# Designing a minibinder against Mycoplasma endoribonuclease YbeY

Target sequence: MNKILITNKTKYKFKHKKLFKKIVKYVGEEFQTDSTIEVSLIIVDNLMIKELNKKYREKDYATDVLSFPQGAIELRKQIGYYLMGDIYISWEKIIEQTKMFGHSEKREWSYIFTHGMLHLFGLDHIIKEEEDYMNSIAYKIMEKIKVGRQ

Starting binder: MTEERKAELREQAKEFFDEFLEENPNGDYKAFVEFARKALASFDGNTPEHIFVADVMREFYREWKAAQ

Predicted structure:
């Protein structure tokens, strides 16, 4: 029922679609959505995500994830369909972070995608309260998909 | 975006935030996120207006929390 549309603009071979469908399901449940959720994942490289970050956020650096919520959400609620928006993830940043932190690719992809989903639901992490809340949800999702902290 | 438009959007964000406080006088971040998502439903995502109003509402929330 829930949909994840994956567009891979790179040579990287993405292998976690079934797992990401679970993440979409569990995040939707956390926010008590009764509607079908659709999200678009676009896999990019560091150069592409840096260009997007500069264009849309006026920040001139490569980040790991960018999320763009779709508008007109009230109309979508009326028809029982939730098009959440677009999530861009740089596969190169994922690989860098797995090496830096010693995590598996599966764990790093799952964690970053979960954060991208939470951003689509309006969460941020500027102050401690925001960060604590966002992390508490992210850890719950990671536990439900059985991807460890290690 | 013009300074005049920013002022209009800031006033709109303030109206939304005042409504949040009326409905949630002791609200926490979870309540704010849920309210903001509903309030921002009238804006297209990926637009300067949506981003600006969302950012200003978050600024108001953080200022309010800091004053607690």

All structures and binding changes here are computed predictions, not laboratory measurements.

## 1. R37N

Weaker or stronger: the binder with R37N? Stronger, by prediction. The starting design has no reliable placement on the target, whereas the variant docks with N37, in its second helix, hydrogen-bonded to the backbone of target F121. A short amide plausibly suits this close approach better than a long, charged arginine. The variant becomes the reference, the design on which the next substitution is made and judged.

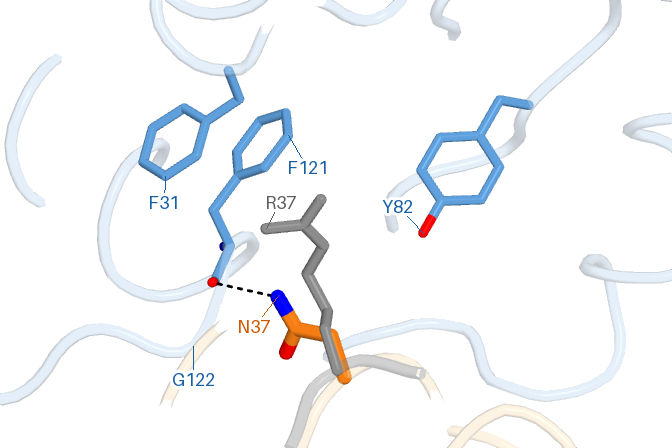
R37N near target F121 and G122, with the old side chain gray, the new one orange and target residues blue. Each close-up shows one of several predicted models, with close polar atoms joined by dashes; the text goes by what most predictions agree on, which may be fewer bonds.

## 2. K65Y

Does K65Y retain less affinity than the reference? Yes, it is predicted to retain less. K65, in the binder's third helix, forms a salt bridge with target E129. Tyrosine cannot supply that charge, which may be why the variant finds no dependable pose. Lysine stays.

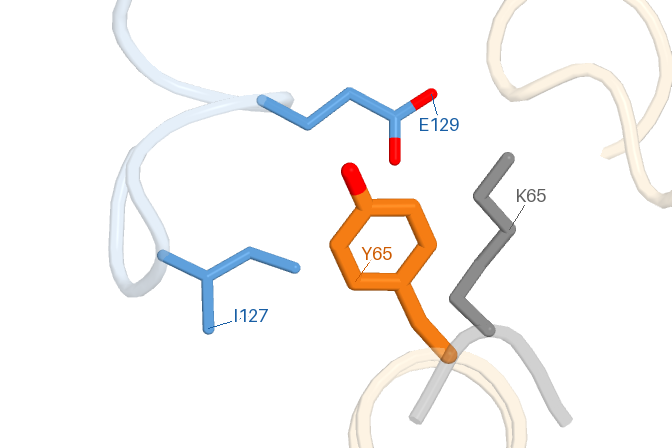
K65Y beside target I127 and E129.

## 3. R58H

What is the expected outcome of R58H? Probably improved binding, and H58 is carried forward. Both side chains lie against target D124 from the third helix, so the contacts do not explain the gain.

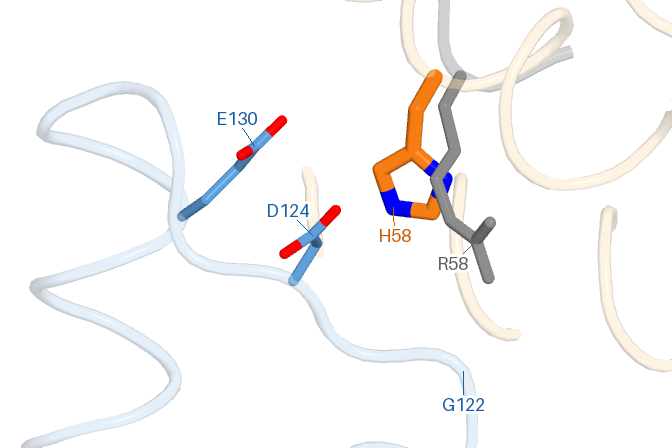
R58H near target G122, D124 and E130.

## 4. F43L

Is the binder weaker or stronger with F43L? Stronger, as modelled. F43, in a binder loop, only grazes target G71 and A72, and leucine makes no lasting contact. Meanwhile binder I51 replaces H50 against target P69, so the benefit may be indirect. L43 joins the reference.

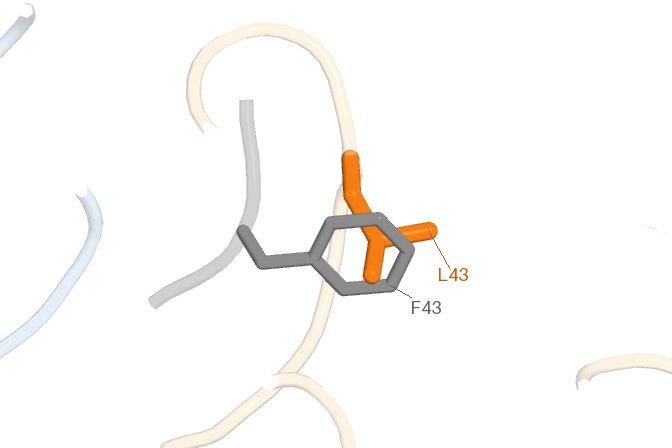
F43L, with the old binder laid onto the new pose and no target residue close enough to draw.

## 5. Y29E

Does Y29E cost affinity? Yes, the predicted loss is large. From the second helix, Y29 nestles against target L123, E129, E130 and Y133, hydrogen-bonding to the backbone of D124 and, through its own backbone, to E129. Glutamate removes the ring and brings negative charge to an acidic patch, a likely reason that no convincing pose remains. Y29 stays.

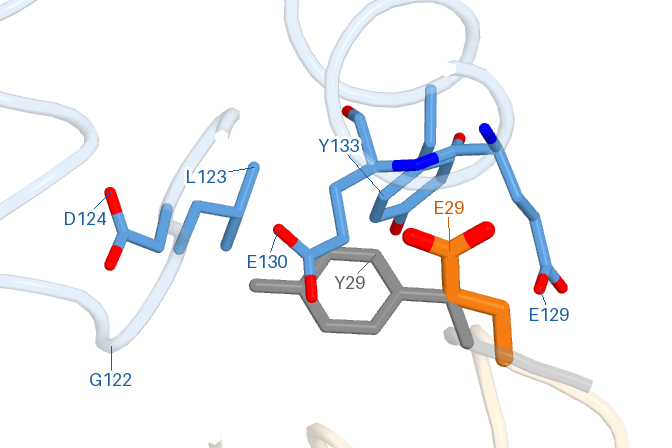
Y29E, laid onto the earlier pose, near target L123, D124, E129, E130 and Y133.

## 6. H58K+Y61W

What should we expect from H58K+Y61W? Probably diminished binding, so neither is kept. In the third helix, H58 only brushes the target, while K58 forms a salt bridge with target D124. W61 rests on target E129 as tyrosine does, but its hydrogen bond goes to E130 instead of E129. This variant alone cannot tell us which substitution is responsible.

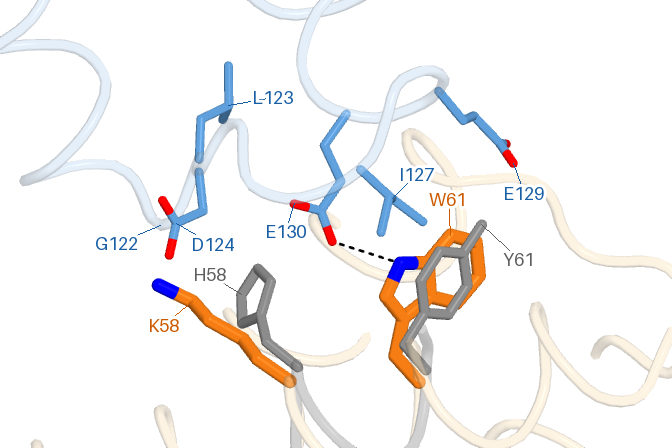
H58K+Y61W near target D124, E129 and E130.

## 7. R62D

Weaker or stronger with R62D? Much weaker, the prediction says. R62, in the third helix, pairs its charge with target D124 and E130 and lies along I126 and I127. Aspartate is short and presumably repelled by those acids, and the pose becomes uncertain. R62 stays.

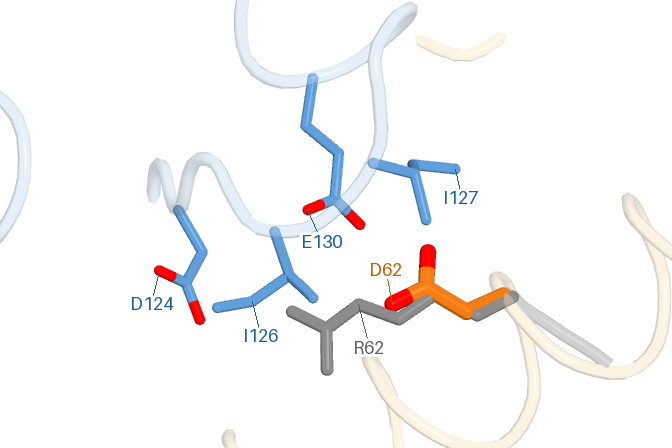
R62D, laid onto the earlier pose, near target D124, I126, I127 and E130.

## 8. A41S

Does A41S hold less affinity than the reference? Yes, as computed, and alanine remains. This second-helix position shifts from target E74 to A72. Binder N46 gains a backbone hydrogen bond with target P69, but I51 loses its contact there, perhaps a poor trade.

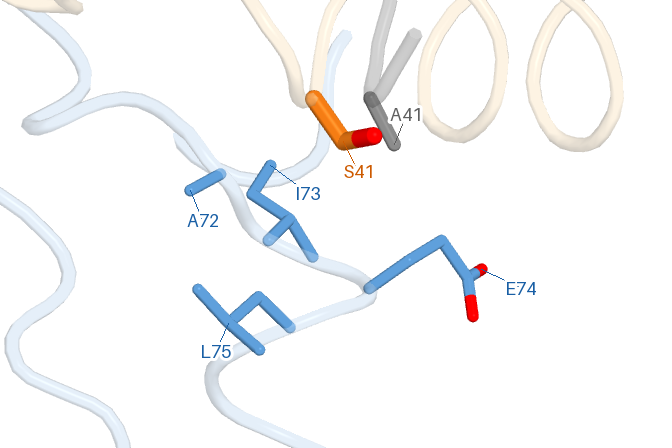
A41S near target A72 and E74.

## 9. H58K

What is expected of H58K alone? Probably much diminished binding, and H58 stays. Lysine again bridges to target D124, while binder I51 moves from target P69 to Y56. Histidine outperforms both arginine and lysine, suggesting that a long, positive side chain fits poorly here despite the nearby acid. The milder loss in variant 6 hints that Y61W partly compensates for K58.

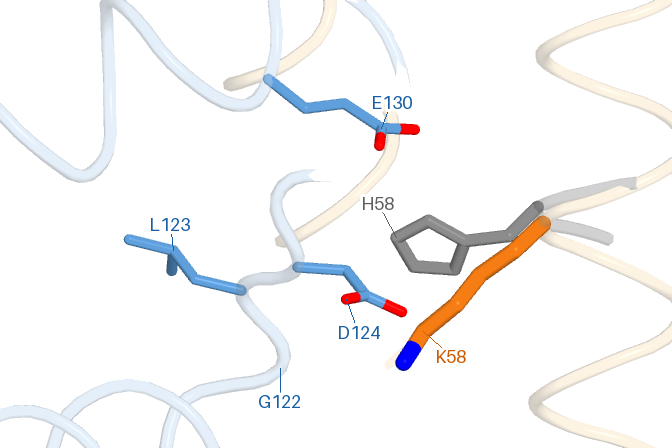
H58K near target G122, D124 and E130.

## 10. H50F

Does H50F make the binder weaker or stronger? Weaker, by prediction. H50, in the third helix, skims target G71 and A72. Phenylalanine settles against target P69, and binder I51 leaves P69 for Y56, so the new contact may displace a more useful one. The reference stands.

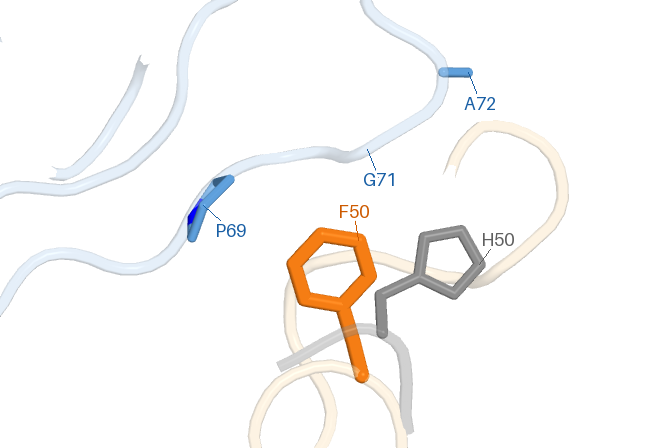
H50F near target P69, G71 and A72.

## 11. R62Q

Does R62Q retain less affinity? Yes, far less in the model, so arginine stays. Glutamine still touches target I126 and I127 and hydrogen-bonds to E130, but cannot form salt bridges with D124 and E130. Together with R62D, this suggests that the positive charge itself matters.

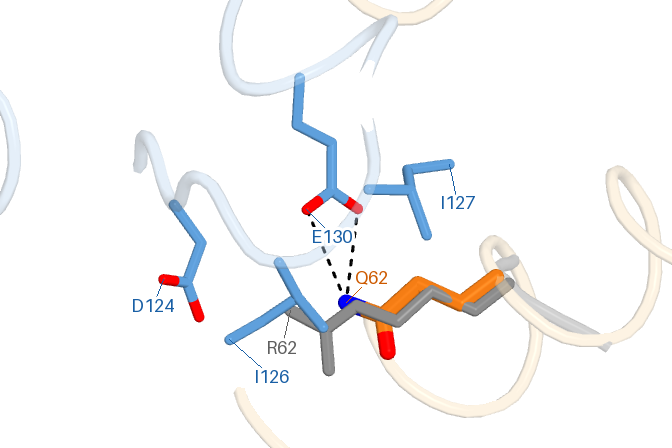
R62Q near target D124, I126, I127 and E130.

## 12. Y29E+K30E+K38R+I51Q

What is the expected outcome of Y29E+K30E+K38R+I51Q? Probably much diminished binding, with no trustworthy pose, and none is kept. In the reference, binder K30 leans on target Y133, I51 covers target F68 and P69, and K38 makes no consistent contact. Y29E alone already unsettles the complex, so we cannot judge the other substitutions.

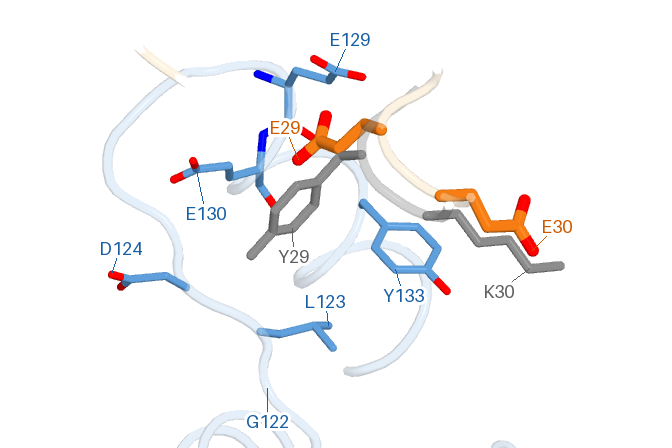
Y29E and K30E, laid onto the earlier pose, near target E129, E130 and Y133.

## 13. L43I+P48H

Weaker or stronger with L43I+P48H? Stronger, as predicted, and both enter the reference. Loop position 43 still has no persistent contact, while H48, in the third helix, lightly meets target Y56, which proline does not. Binder A41 also reaches target L75, and K65 reaches target I127. Neither substitution can be credited separately.

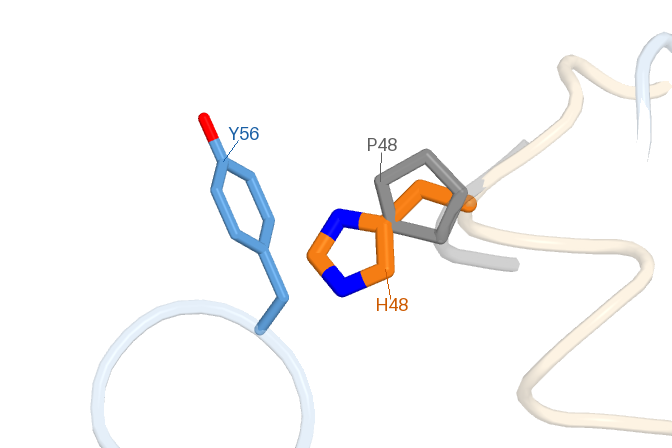
P48H beside target Y56.

## 14. H50L

Does H50L give up affinity? Yes, it is predicted to. In the current reference, H50 hydrogen-bonds to the backbone of target A72. Leucine's side chain cannot, and it meets target I79 in a different pose. Losing that polar contact may matter, and histidine is retained.

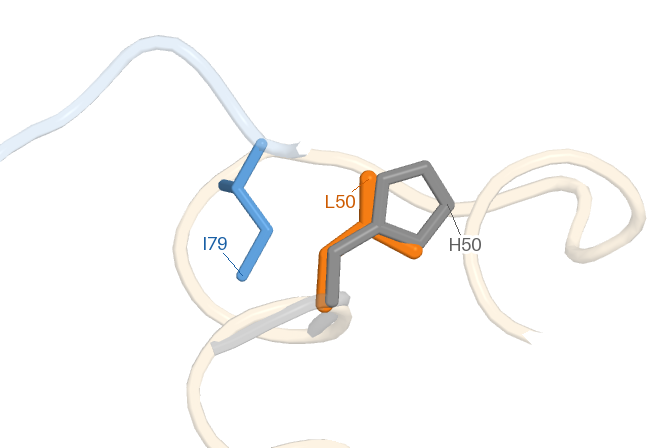
H50L near target I79, with the old binder laid onto the new pose.

## 15. I51R

What should we expect of I51R? Probably much diminished binding, so I51 stays. This third-helix isoleucine makes a nonpolar contact with P69, on a target strand. Arginine instead brings positive charge close to target R57, where repulsion is likely, and binder A41 loses touch with target E74.

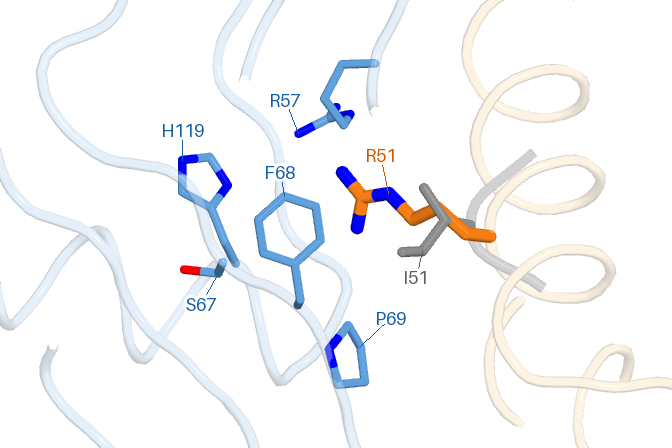
I51R near target R57, F68 and P69.

## 16. D55M

Is D55M weaker or stronger? Much weaker, as computed. D55, a helical turn beyond I51, forms a salt bridge with target R57. Neutral methionine finds no regular partner, and binder A41 and K65 slip from target L75 and I127. The charge pair appears to steady the interface, and D55 stays.

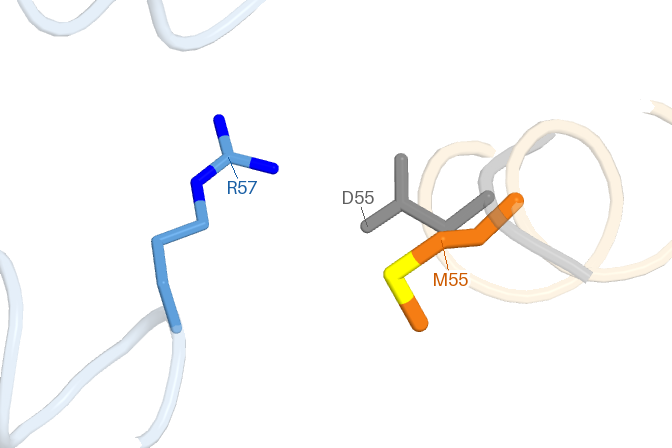
D55M beside target R57.

## 17. K65T

Does K65T retain less affinity than the reference? Yes, by prediction, so lysine remains. Threonine still touches target I127 and E129 but loses the salt bridge, and binder N37 parts from target I73. As with K65Y, the missing charge is a plausible cause.

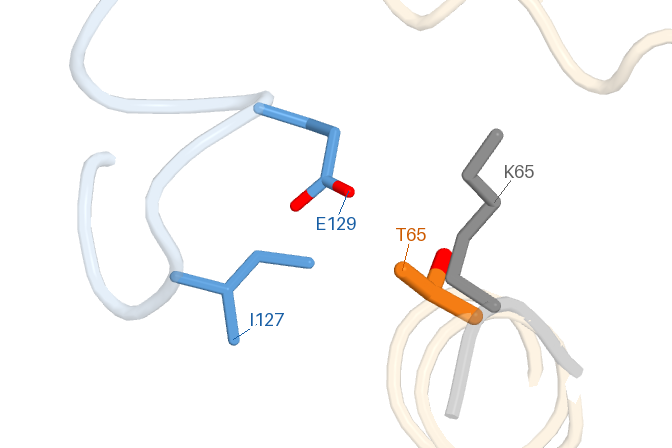
K65T beside target I127 and E129.

## 18. S42E+I43F+H50L+A54S

What is the expected outcome of S42E+I43F+H50L+A54S? Probably improved binding, and all are carried forward.

The pose shifts. Binder positions 42 and 43, previously unengaged, now meet a basic target helix: E42 rests against K77, and the backbone of F43 hydrogen-bonds to R76. L50 trades histidine's bond to target A72 for contact with R76, while position 54 stays out of contact. Binder D44 gains target I73 and T47 gains F68 and Q70, as N37, K38 and A41 let go of target I73 or E74.

H50L alone is unfavorable and F43 was replaced earlier, so their value seems to depend on context. No single substitution earns the credit.

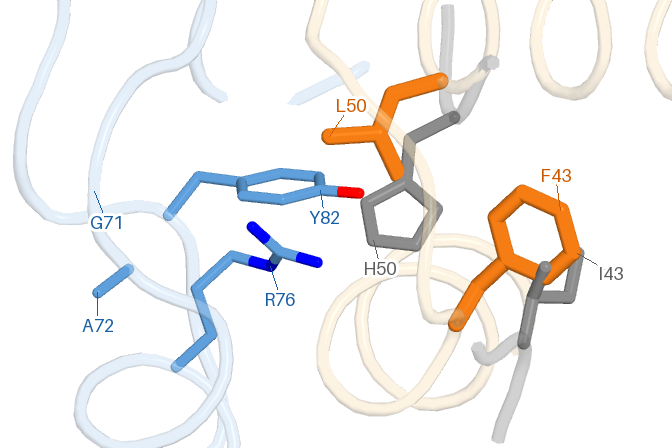
I43F and H50L near target G71, A72, R76 and Y82.

## 19. D44Q

Weaker or stronger with D44Q? Weaker, in the prediction. D44, in the binder loop, sits against target I73. The longer glutamine only skirts target I73 and E74, and binder T47 loses its hydrogen bond to target Q70. Aspartate may position this loop better, and it stays.

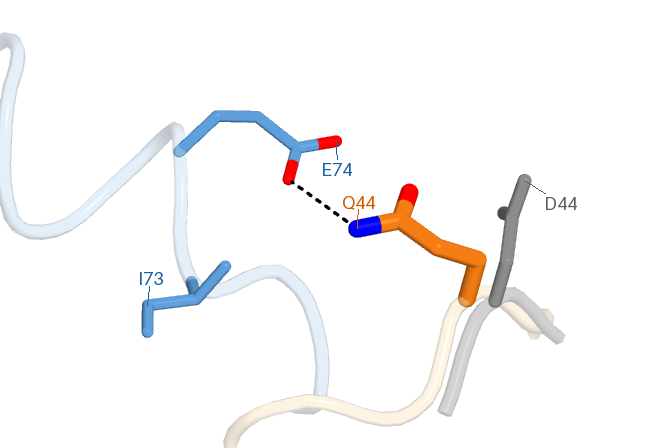
D44Q near target I73 and E74.

## What the predictions favor

Variant 18 is the best overall, with a confidently modelled interface and far stronger predicted binding than the start. It carries R37N+S42E+P48H+H50L+A54S+R58H, with position 43 back to phenylalanine.

Final binder: MTEERKAELREQAKEFFDEFLEENPNGDYKAFVEFANKALAEFDGNTHELIFVSDVMHEFYREWKAAQ

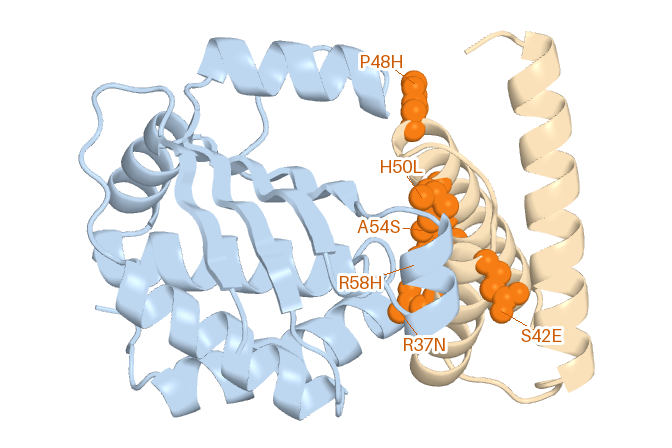
The final complex, with the target pale blue, the binder pale orange and side chains that differ from the start as orange spheres.

At the target's acidic patch, the predictions favor aromatic binder Y29 against L123 and Y133, and positive R62 between D124 and E130. Binder N37 offers a short amide to the backbone of target F121, and Y61 hydrogen-bonds to target E129. Position 58 does best with histidine. Lysine is preferred at 65, although its salt bridge is not among the final contacts.

Around target R57, F68 and P69, they favor nonpolar binder I51 and acidic D55. Binder positions 41 to 50 complete the fit around target P69 to Y81, with alanine preferred at 41 and aspartate at 44.

The predictions argue against acids at binder positions 29 and 62, neutral replacements at 55 and 62, and positive charge at 51 or 58. An added salt bridge or nonpolar contact does not by itself improve predicted binding, particularly when it draws I51 away from target P69.